Student: What surface does this nanobody cover on its target, the DUF2188 domain-containing protein from Actinomycetes?

Target: MHNNTPNSPAIPGWRLIVSDTGRYWAIRNRAFPRVALRAGVEPAVDADTFEEVQVAVAEQEDKARSAVAAAEKTEPVS

Starting nanobody: EVQLLESGGGEVQPGGSLRLSCAASGFTFSDSYMSWYRQAPGKQREWVSTIFTYGITAYAESVKGRFTISRDNAKNTLYLQMSSLRAEDTAVYYCAKVKVVYRESGSRVKDADYWGQGTLVTVKP

In silico complex, binder last:
């Protein structure tokens, strides 16, 4: 049987990969908005444990939210 | 100086609810990542939840769906709403101010750099 049924924890919106050394990587399924990427958010993060990578993901999402909010307050200068 | 003062602990029946509070002072609360940790008797302290500055949250698997972290930046107060409590939730709960450190490999590690005194939550049989 070749069905892929996930049995492990998940991070919604991110693909979770466990390396051969046991490190966790999370890669965002959709690109961050351009303004967030320019602010330096990371669409791929890694850590030694699932909990650490989950927190790293949450930090990137929070930074992206901050960057979008800041850009929405900026108006073009003619 | 940084001060964190937890309150709201107590005894509760299984399936019950409690809300913990943490009054914070000595730093710019709205700019800080804040977490709850807990330590059961004879066990190592474990992470429970983190709330970030723009409202993103993260939870340990053991509490996901039962606990809700929140903050009130106007009152400099962190909250943990606990519901569906179980015996394994019995612990001293700590409020923590968190900072991010980087390892040389580029990995981020969240580390609590300031802790409160804790508040005891007991879930009775």
């Amino acid at each position: 049987m070749h069905n892929n049924t996930p049995n492990s924890p998940a991070i919604p919106g991110w693909r979770l990969i466990v390396s051969d050394t046991g490190r966790y990587w999370a890669i965002r399924n959709r690109a961050f908005p351009r303004v967030a990427l320019r602010a330096g958010v990371e669409p791929a993060v890694d850590a030694d444990t699932f909990e650490e990578v989950q927190v790293a993901v949450a930090e990137q999402e929070d930074k992206a939210r901050s960057a979008v909010a800041a850009a929405e307050k900026t108006e073009p200068v003619s | 100086e940084v001060q964190l003062l937890e309150s709201g602990g107590g005894e509760v029946q299984p399936g019950g609810s409690l809300r913990l509070s943490c009054a914070a002072s000595g730093f710019t609360f709205s700019d800080s990542y804040m977490s709850w940790y807990r330590q059961a008797p004879g066990k190592q302290r474990e992470w429970v939840s983190t709330i970030f500055t723009y409202g993103i949250t993260a939870y340990a698997e053991s509490v996901k769906g039962r606990f809700t972290i929140s903050r009130d930046n106007a009152k400099n107060t962190l909250y943990l709403q606990m519901s569906s409590l179980r015996a394994e939730d019995t612990a001293v709960y700590y409020c923590a101010k968190v900072k991010v450190v980087y390892r040389e490999s580029g990995s981020r590690v969240k580390d609590a750099d300031y802790w409160g005194q804790g508040t005891l939550v007991t879930v009775k049989p």

Tutor: Mostly one face of an acidic helix, plus neighboring strand and loop residues. Every structure and outcome here is a prediction, with no measurement behind it. Numbering is sequential along each chain, not by an antibody scheme.

Student: The binder's Tyr33, in CDR1, packs against target Glu59 and hydrogen-bonds to it. Does alanine in its place make a better or worse binder?

Tutor: A far worse one, by prediction, with no reliable placement on the target. Losing both ring and hydroxyl probably removes support for that glutamate.

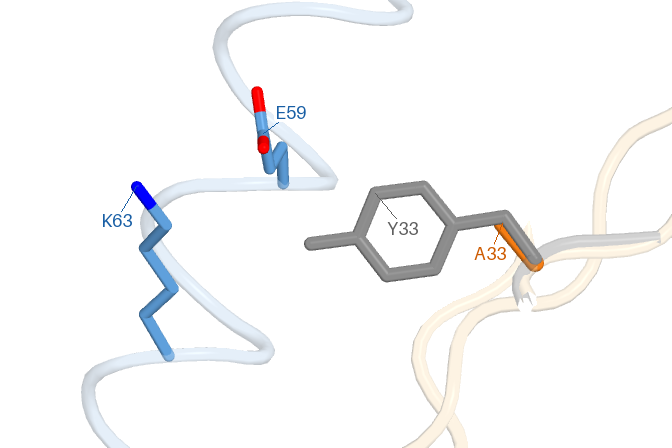
Alanine in place of Tyr33 is overlaid on the earlier pose near target Glu59 and Lys63, with the old side chain gray, the new orange and target residues blue. The close-ups each come from a single predicted structure, whose polar contacts are dashed; the text follows the consensus of the predictions, so the two can differ.

Student: In CDR3, Tyr102 has no steady contact, while Ser107 hydrogen-bonds to target Arg23. True or false: phenylalanine in place of Tyr102 with glycine in place of Ser107 favors binding over the incumbent, our best design so far.

Tutor: False; the pair is predicted to disfavor binding. No dependable pose emerges. Glycine may loosen the loop, but either substitution could be responsible.

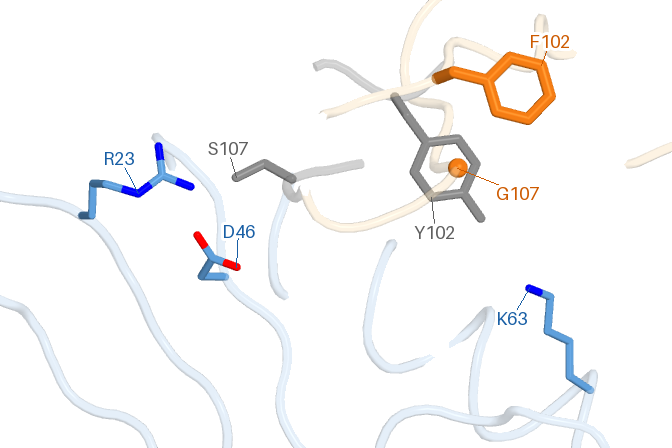
Phenylalanine at 102 and glycine at 107 are overlaid near target Arg23, Asp46 and Lys63.

Student: Phe52, in CDR2, rests on target Val55, Ala58, Glu59 and Asp62. Any penalty from valine in its place, with proline in place of Ser107?

Tutor: Yes, a large predicted penalty, and the pose is uncertain. Valine may cover too little of the helix, or proline may distort CDR3.

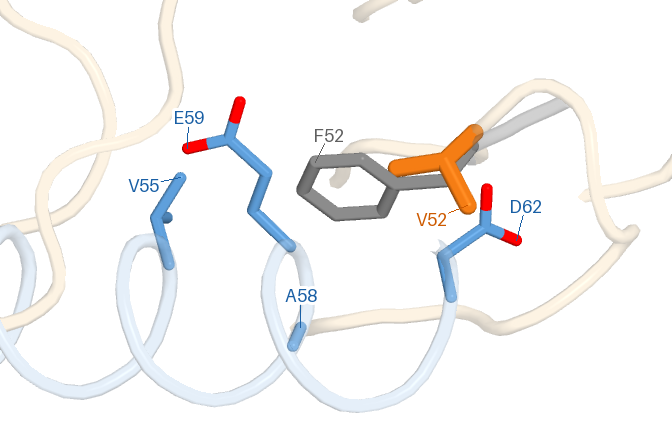
Valine in place of Phe52 is overlaid near target Val55, Ala58, Glu59 and Asp62.

Student: Take isoleucine in place of Tyr33 and phenylalanine in place of Ser107, the partners of target Glu59 and Arg23. Gain, loss or wash?

Tutor: A large computed loss, without a trustworthy pose. Both substitutions remove hydrogen-bonding hydroxyls beside charged residues, which may be the trouble.

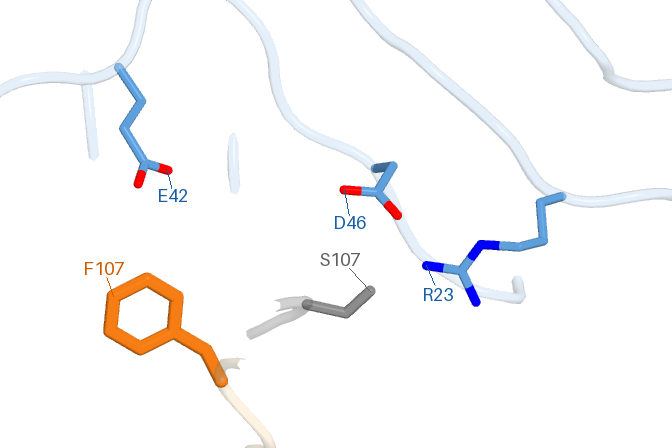
Phenylalanine in place of Ser107 is overlaid near target Arg23, Glu42 and Asp46.

Student: The binder's Thr53 and Gly55 both hydrogen-bond to target Asp62. How does tyrosine in place of each change binding?

Tutor: It erodes predicted binding and leaves the placement unclear. Two bulky rings plausibly disturb the CDR2 turn around that aspartate.

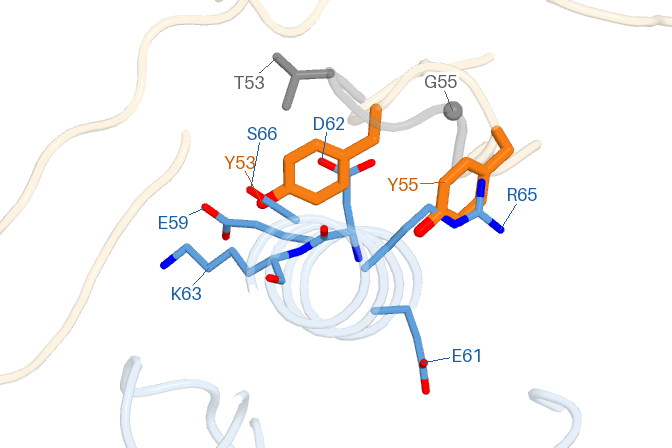
Tyrosines in place of Thr53 and Gly55 are overlaid near target Asp62, Arg65 and their neighbors.

Student: Binder Tyr54 lies against target Arg65, Ser66 and Ala69, with backbone hydrogen bonds to Asp62 and Arg65. Binder Val100 grazes target Glu59. Tighter or looser with alanine in place of Tyr54 and isoleucine in place of Val100?

Tutor: Tighter, as modelled, so this variant becomes the incumbent. Ala54 keeps the backbone bonds and sits against target Asp62 and Arg65. Ile100 packs against target Glu59 as binder Lys110 stops doing so, and binder Arg108 no longer lies near the like charge of target Lys63. A compact turn and isoleucine's longer reach may both help.

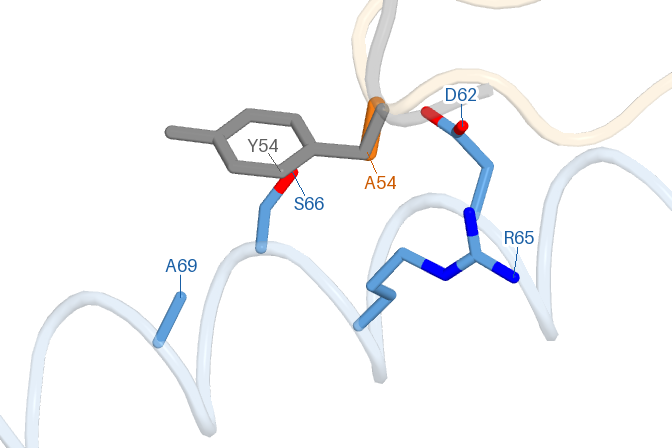
Alanine in place of Tyr54 is shown with target Asp62, Arg65, Ser66 and Ala69.

Student: Is the binder better or worse with threonine in place of both Tyr33, the partner of target Glu59, and Asp113, which has no stable contact?

Tutor: Far worse in the prediction, with no convincing pose. Threonine's hydroxyl probably cannot reach as far as tyrosine's, though the other substitution may contribute.

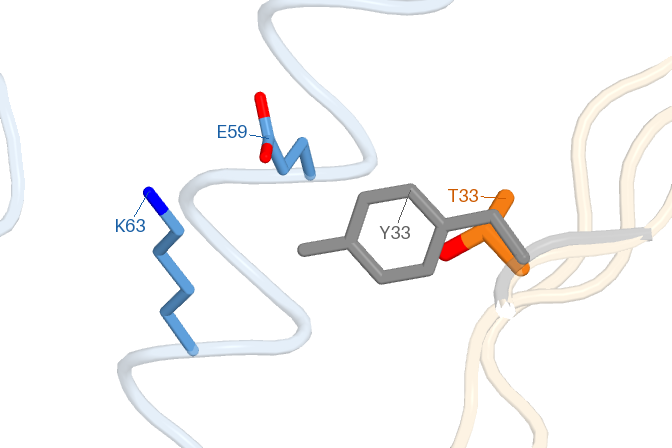
Threonine in place of Tyr33 is overlaid near target Glu59 and Lys63.

Student: True or false: arginine in place of Tyr102, which now brushes target Glu42, favors binding.

Tutor: True, by prediction, and it joins the incumbent. Arginine also only skims that glutamate. Elsewhere, binder Ser107 switches its hydrogen bond from target Arg23 to Glu52, and binder Lys110 gains a salt bridge to target Glu51. Positive charge may suit this acidic surface, but the direct contact explains little.

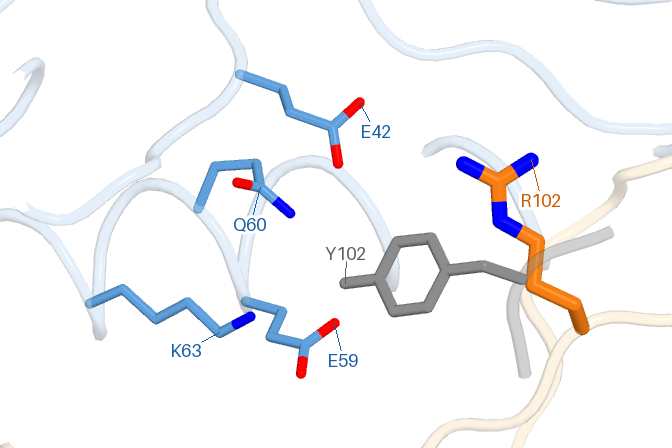
Arginine in place of Tyr102 is shown with target Glu42, Glu59, Gln60 and Lys63.

Student: Any penalty from serine in place of Gly55, whose backbone bonds to target Asp62, with asparagine in place of Arg102, beside target Glu42?

Tutor: Yes, a large one is expected, and the pose is unresolved. Serine may strain the turn, while asparagine gives up the positive charge.

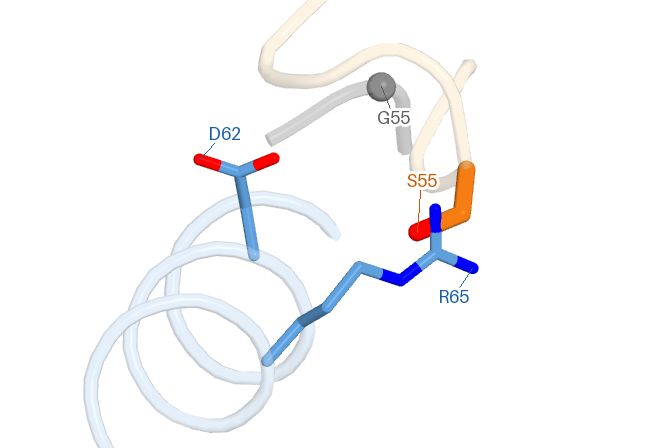
Serine in place of Gly55 is overlaid near target Asp62 and Arg65.

Student: And serine in place of Gly55 alone, at that same backbone contact: gain, loss or wash?

Tutor: A large predicted loss, again with no reliable pose, so serine suffices to do the damage. The turn may need a backbone shape that glycine adopts easily, or lack room for a side chain.

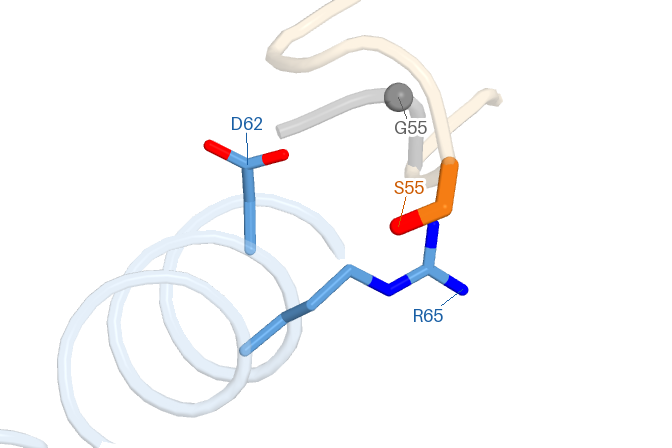
The lone substitution of serine for Gly55 is overlaid near target Asp62 and Arg65.

Student: Briefly, what does methionine do in place of Phe52, which now covers target Ala58, Glu59 and Asp62?

Tutor: It sharply erodes modelled binding. Methionine touches the same residues, but binder Tyr33 and Ser107 lose their hydrogen bonds to target Glu59 and Glu52, and binder Ala54 loses contact with target Ser66. The rigid ring may brace the interface better than a flexible chain.

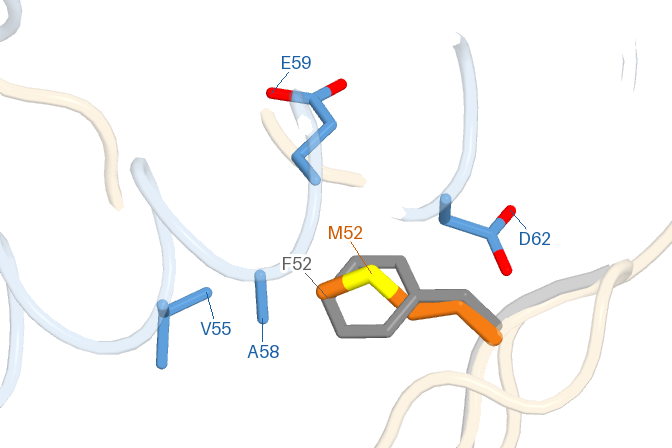
Methionine in place of Phe52 is shown with target Val55, Ala58, Glu59 and Asp62.

Student: Binder Ile56 nestles against target Ala58, Glu61, Asp62 and Arg65. Binder Ser107 now contacts target Ala47, Asp48 and Glu52. Tighter or looser with glutamate in place of Ile56 and arginine in place of Ser107?

Tutor: Far looser, as computed, with no settled placement. Glutamate would put negative charge beside acidic target residues, and arginine may not fit serine's space.

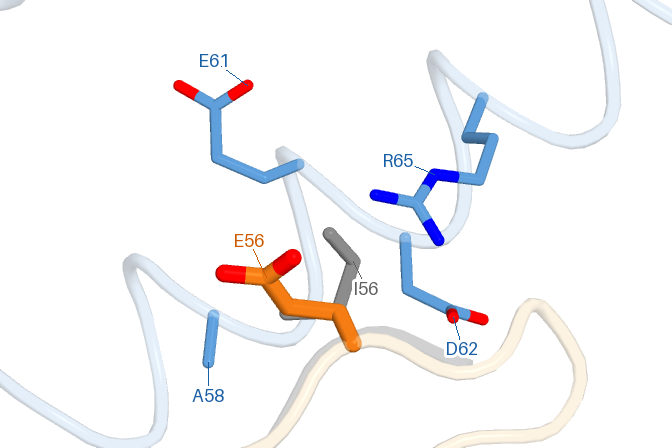
Glutamate in place of Ile56 is overlaid near target Ala58, Glu61, Asp62 and Arg65.

Student: Binder Gly55 and Tyr59 make backbone hydrogen bonds to target Asp62 and Gln54. Better or worse with serine in place of Gly55 and lysine in place of Tyr59?

Tutor: Far worse, by prediction, and no clear pose forms. Serine alone is already very costly, so this says little about lysine.

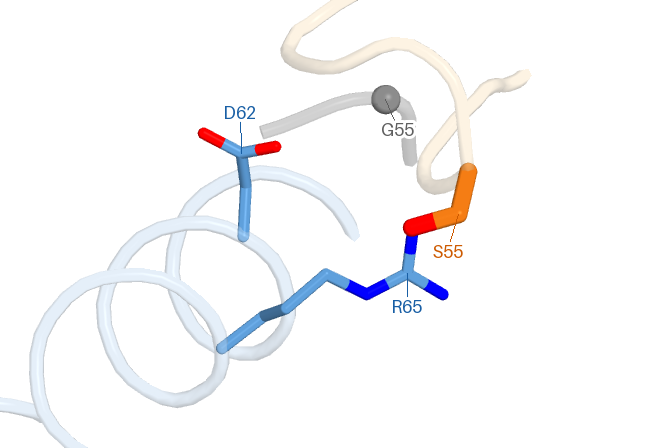
This variant's serine in place of Gly55 is overlaid near target Asp62 and Arg65.

Student: True or false: phenylalanine in place of Ile56, over the target patch from Ala58 to Arg65, favors binding.

Tutor: False; it is expected to disfavor binding. The ring keeps the other contacts but misses target Ala58, and binder Ser107 loses its bond to target Glu52. Isoleucine's branched shape probably fits better.

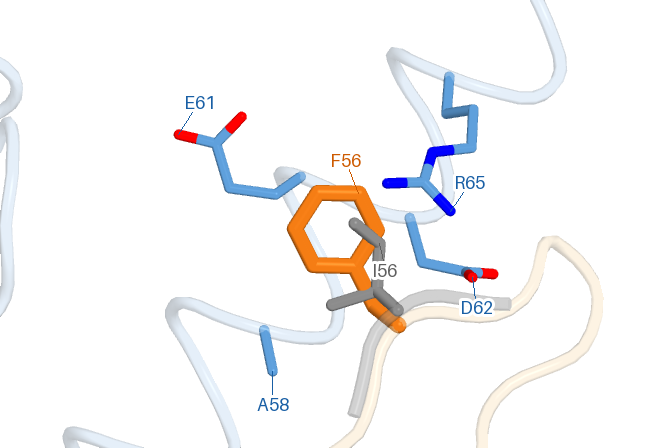
Phenylalanine in place of Ile56 is shown with target Ala58, Glu61, Asp62 and Arg65.

Student: Binder Lys110 forms a salt bridge with target Glu51 and leans on target Val55. Any penalty from proline in its place, with arginine in place of Tyr59, the backbone partner of target Gln54?

Tutor: None; it's a predicted bonus, and both enter the incumbent. Arg59 keeps the backbone bond and adds another hydrogen bond to target Gln54. Pro110 gives up the salt bridge but stays against target Val55, which binder Ala58 now touches too. Binder Glu61 and Ser105 gain backbone hydrogen bonds with target Glu51 and Arg23, while binder Tyr33 loses its contacts with target Glu59. Extra hydrogen bonding or a stiffer CDR3 could explain the gain; neither substitution is isolated.

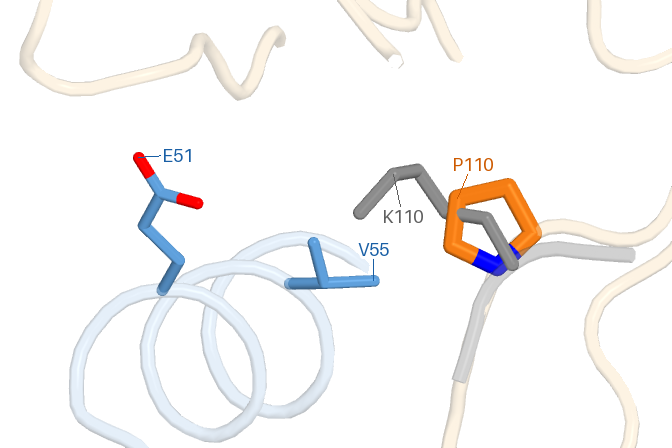
Proline in place of Lys110 is shown with target Glu51 and Val55.

Student: Binder Ala54 touches target Asp62, Arg65 and Ser66. Tyrosine back in its place: gain, loss or wash?

Tutor: A computed loss. Tyrosine keeps the backbone bonds and reaches target Ala69, but no longer packs against Asp62. A close fit at that aspartate seems to matter more than reach.

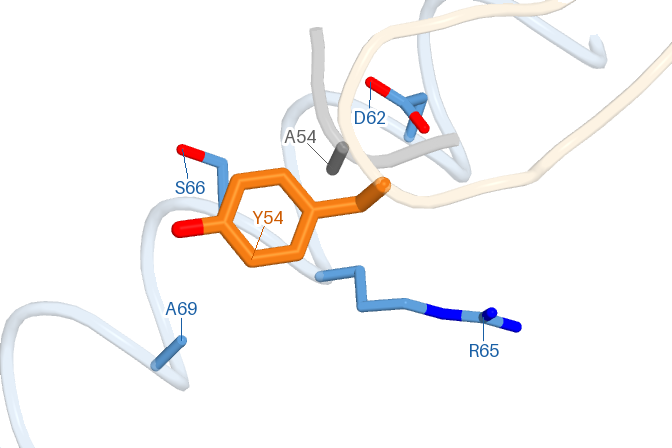
Tyrosine in place of Ala54 is shown with target Asp62, Arg65, Ser66 and Ala69.

Student: Which variant ranks best overall?

Tutor: The one carrying Ala54, Arg59, Ile100, Arg102 and Pro110. Its predicted binding is far better than the start's, and its interface is confidently modelled.

Its sequence: EVQLLESGGGEVQPGGSLRLSCAASGFTFSDSYMSWYRQAPGKQREWVSTIFTAGITARAESVKGRFTISRDNAKNTLYLQMSSLRAEDTAVYYCAKVKIVRRESGSRVPDADYWGQGTLVTVKP

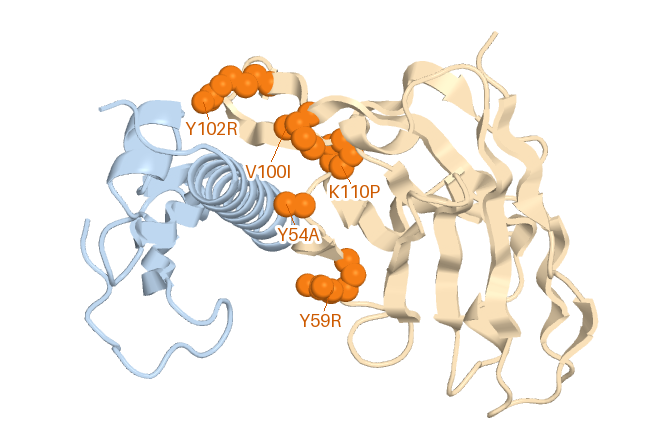
The whole complex shows the target pale blue, the binder pale orange and side chains that differ from the start as orange spheres.

Student: So what does this target want from a binder?

Tutor: The predictions favor a compact CDR2 turn, with Thr53, Ala54, Gly55 and Ile56 all hydrogen-bonding to target Asp62. On the binder they prefer an aromatic ring at 52, a small side chain at 54, glycine at 55 and a branched hydrophobic one at 56. Tyr33 seems worth keeping, since every variant replacing it fares far worse, although the final contacts don't explain why.

Around that core, they favor Arg59 at target Gln54 together with Pro110 on target Val55, and a positively charged CDR3: Arg102, alongside Arg103 pairing with target Asp48 and Glu52, and Arg108 with target Glu42. They argue against crowding the turn, giving up the ring at 52, or putting a ring, and probably an acid, at 56. Small, polar Ser107 also looks prudent to retain, though it is never changed alone.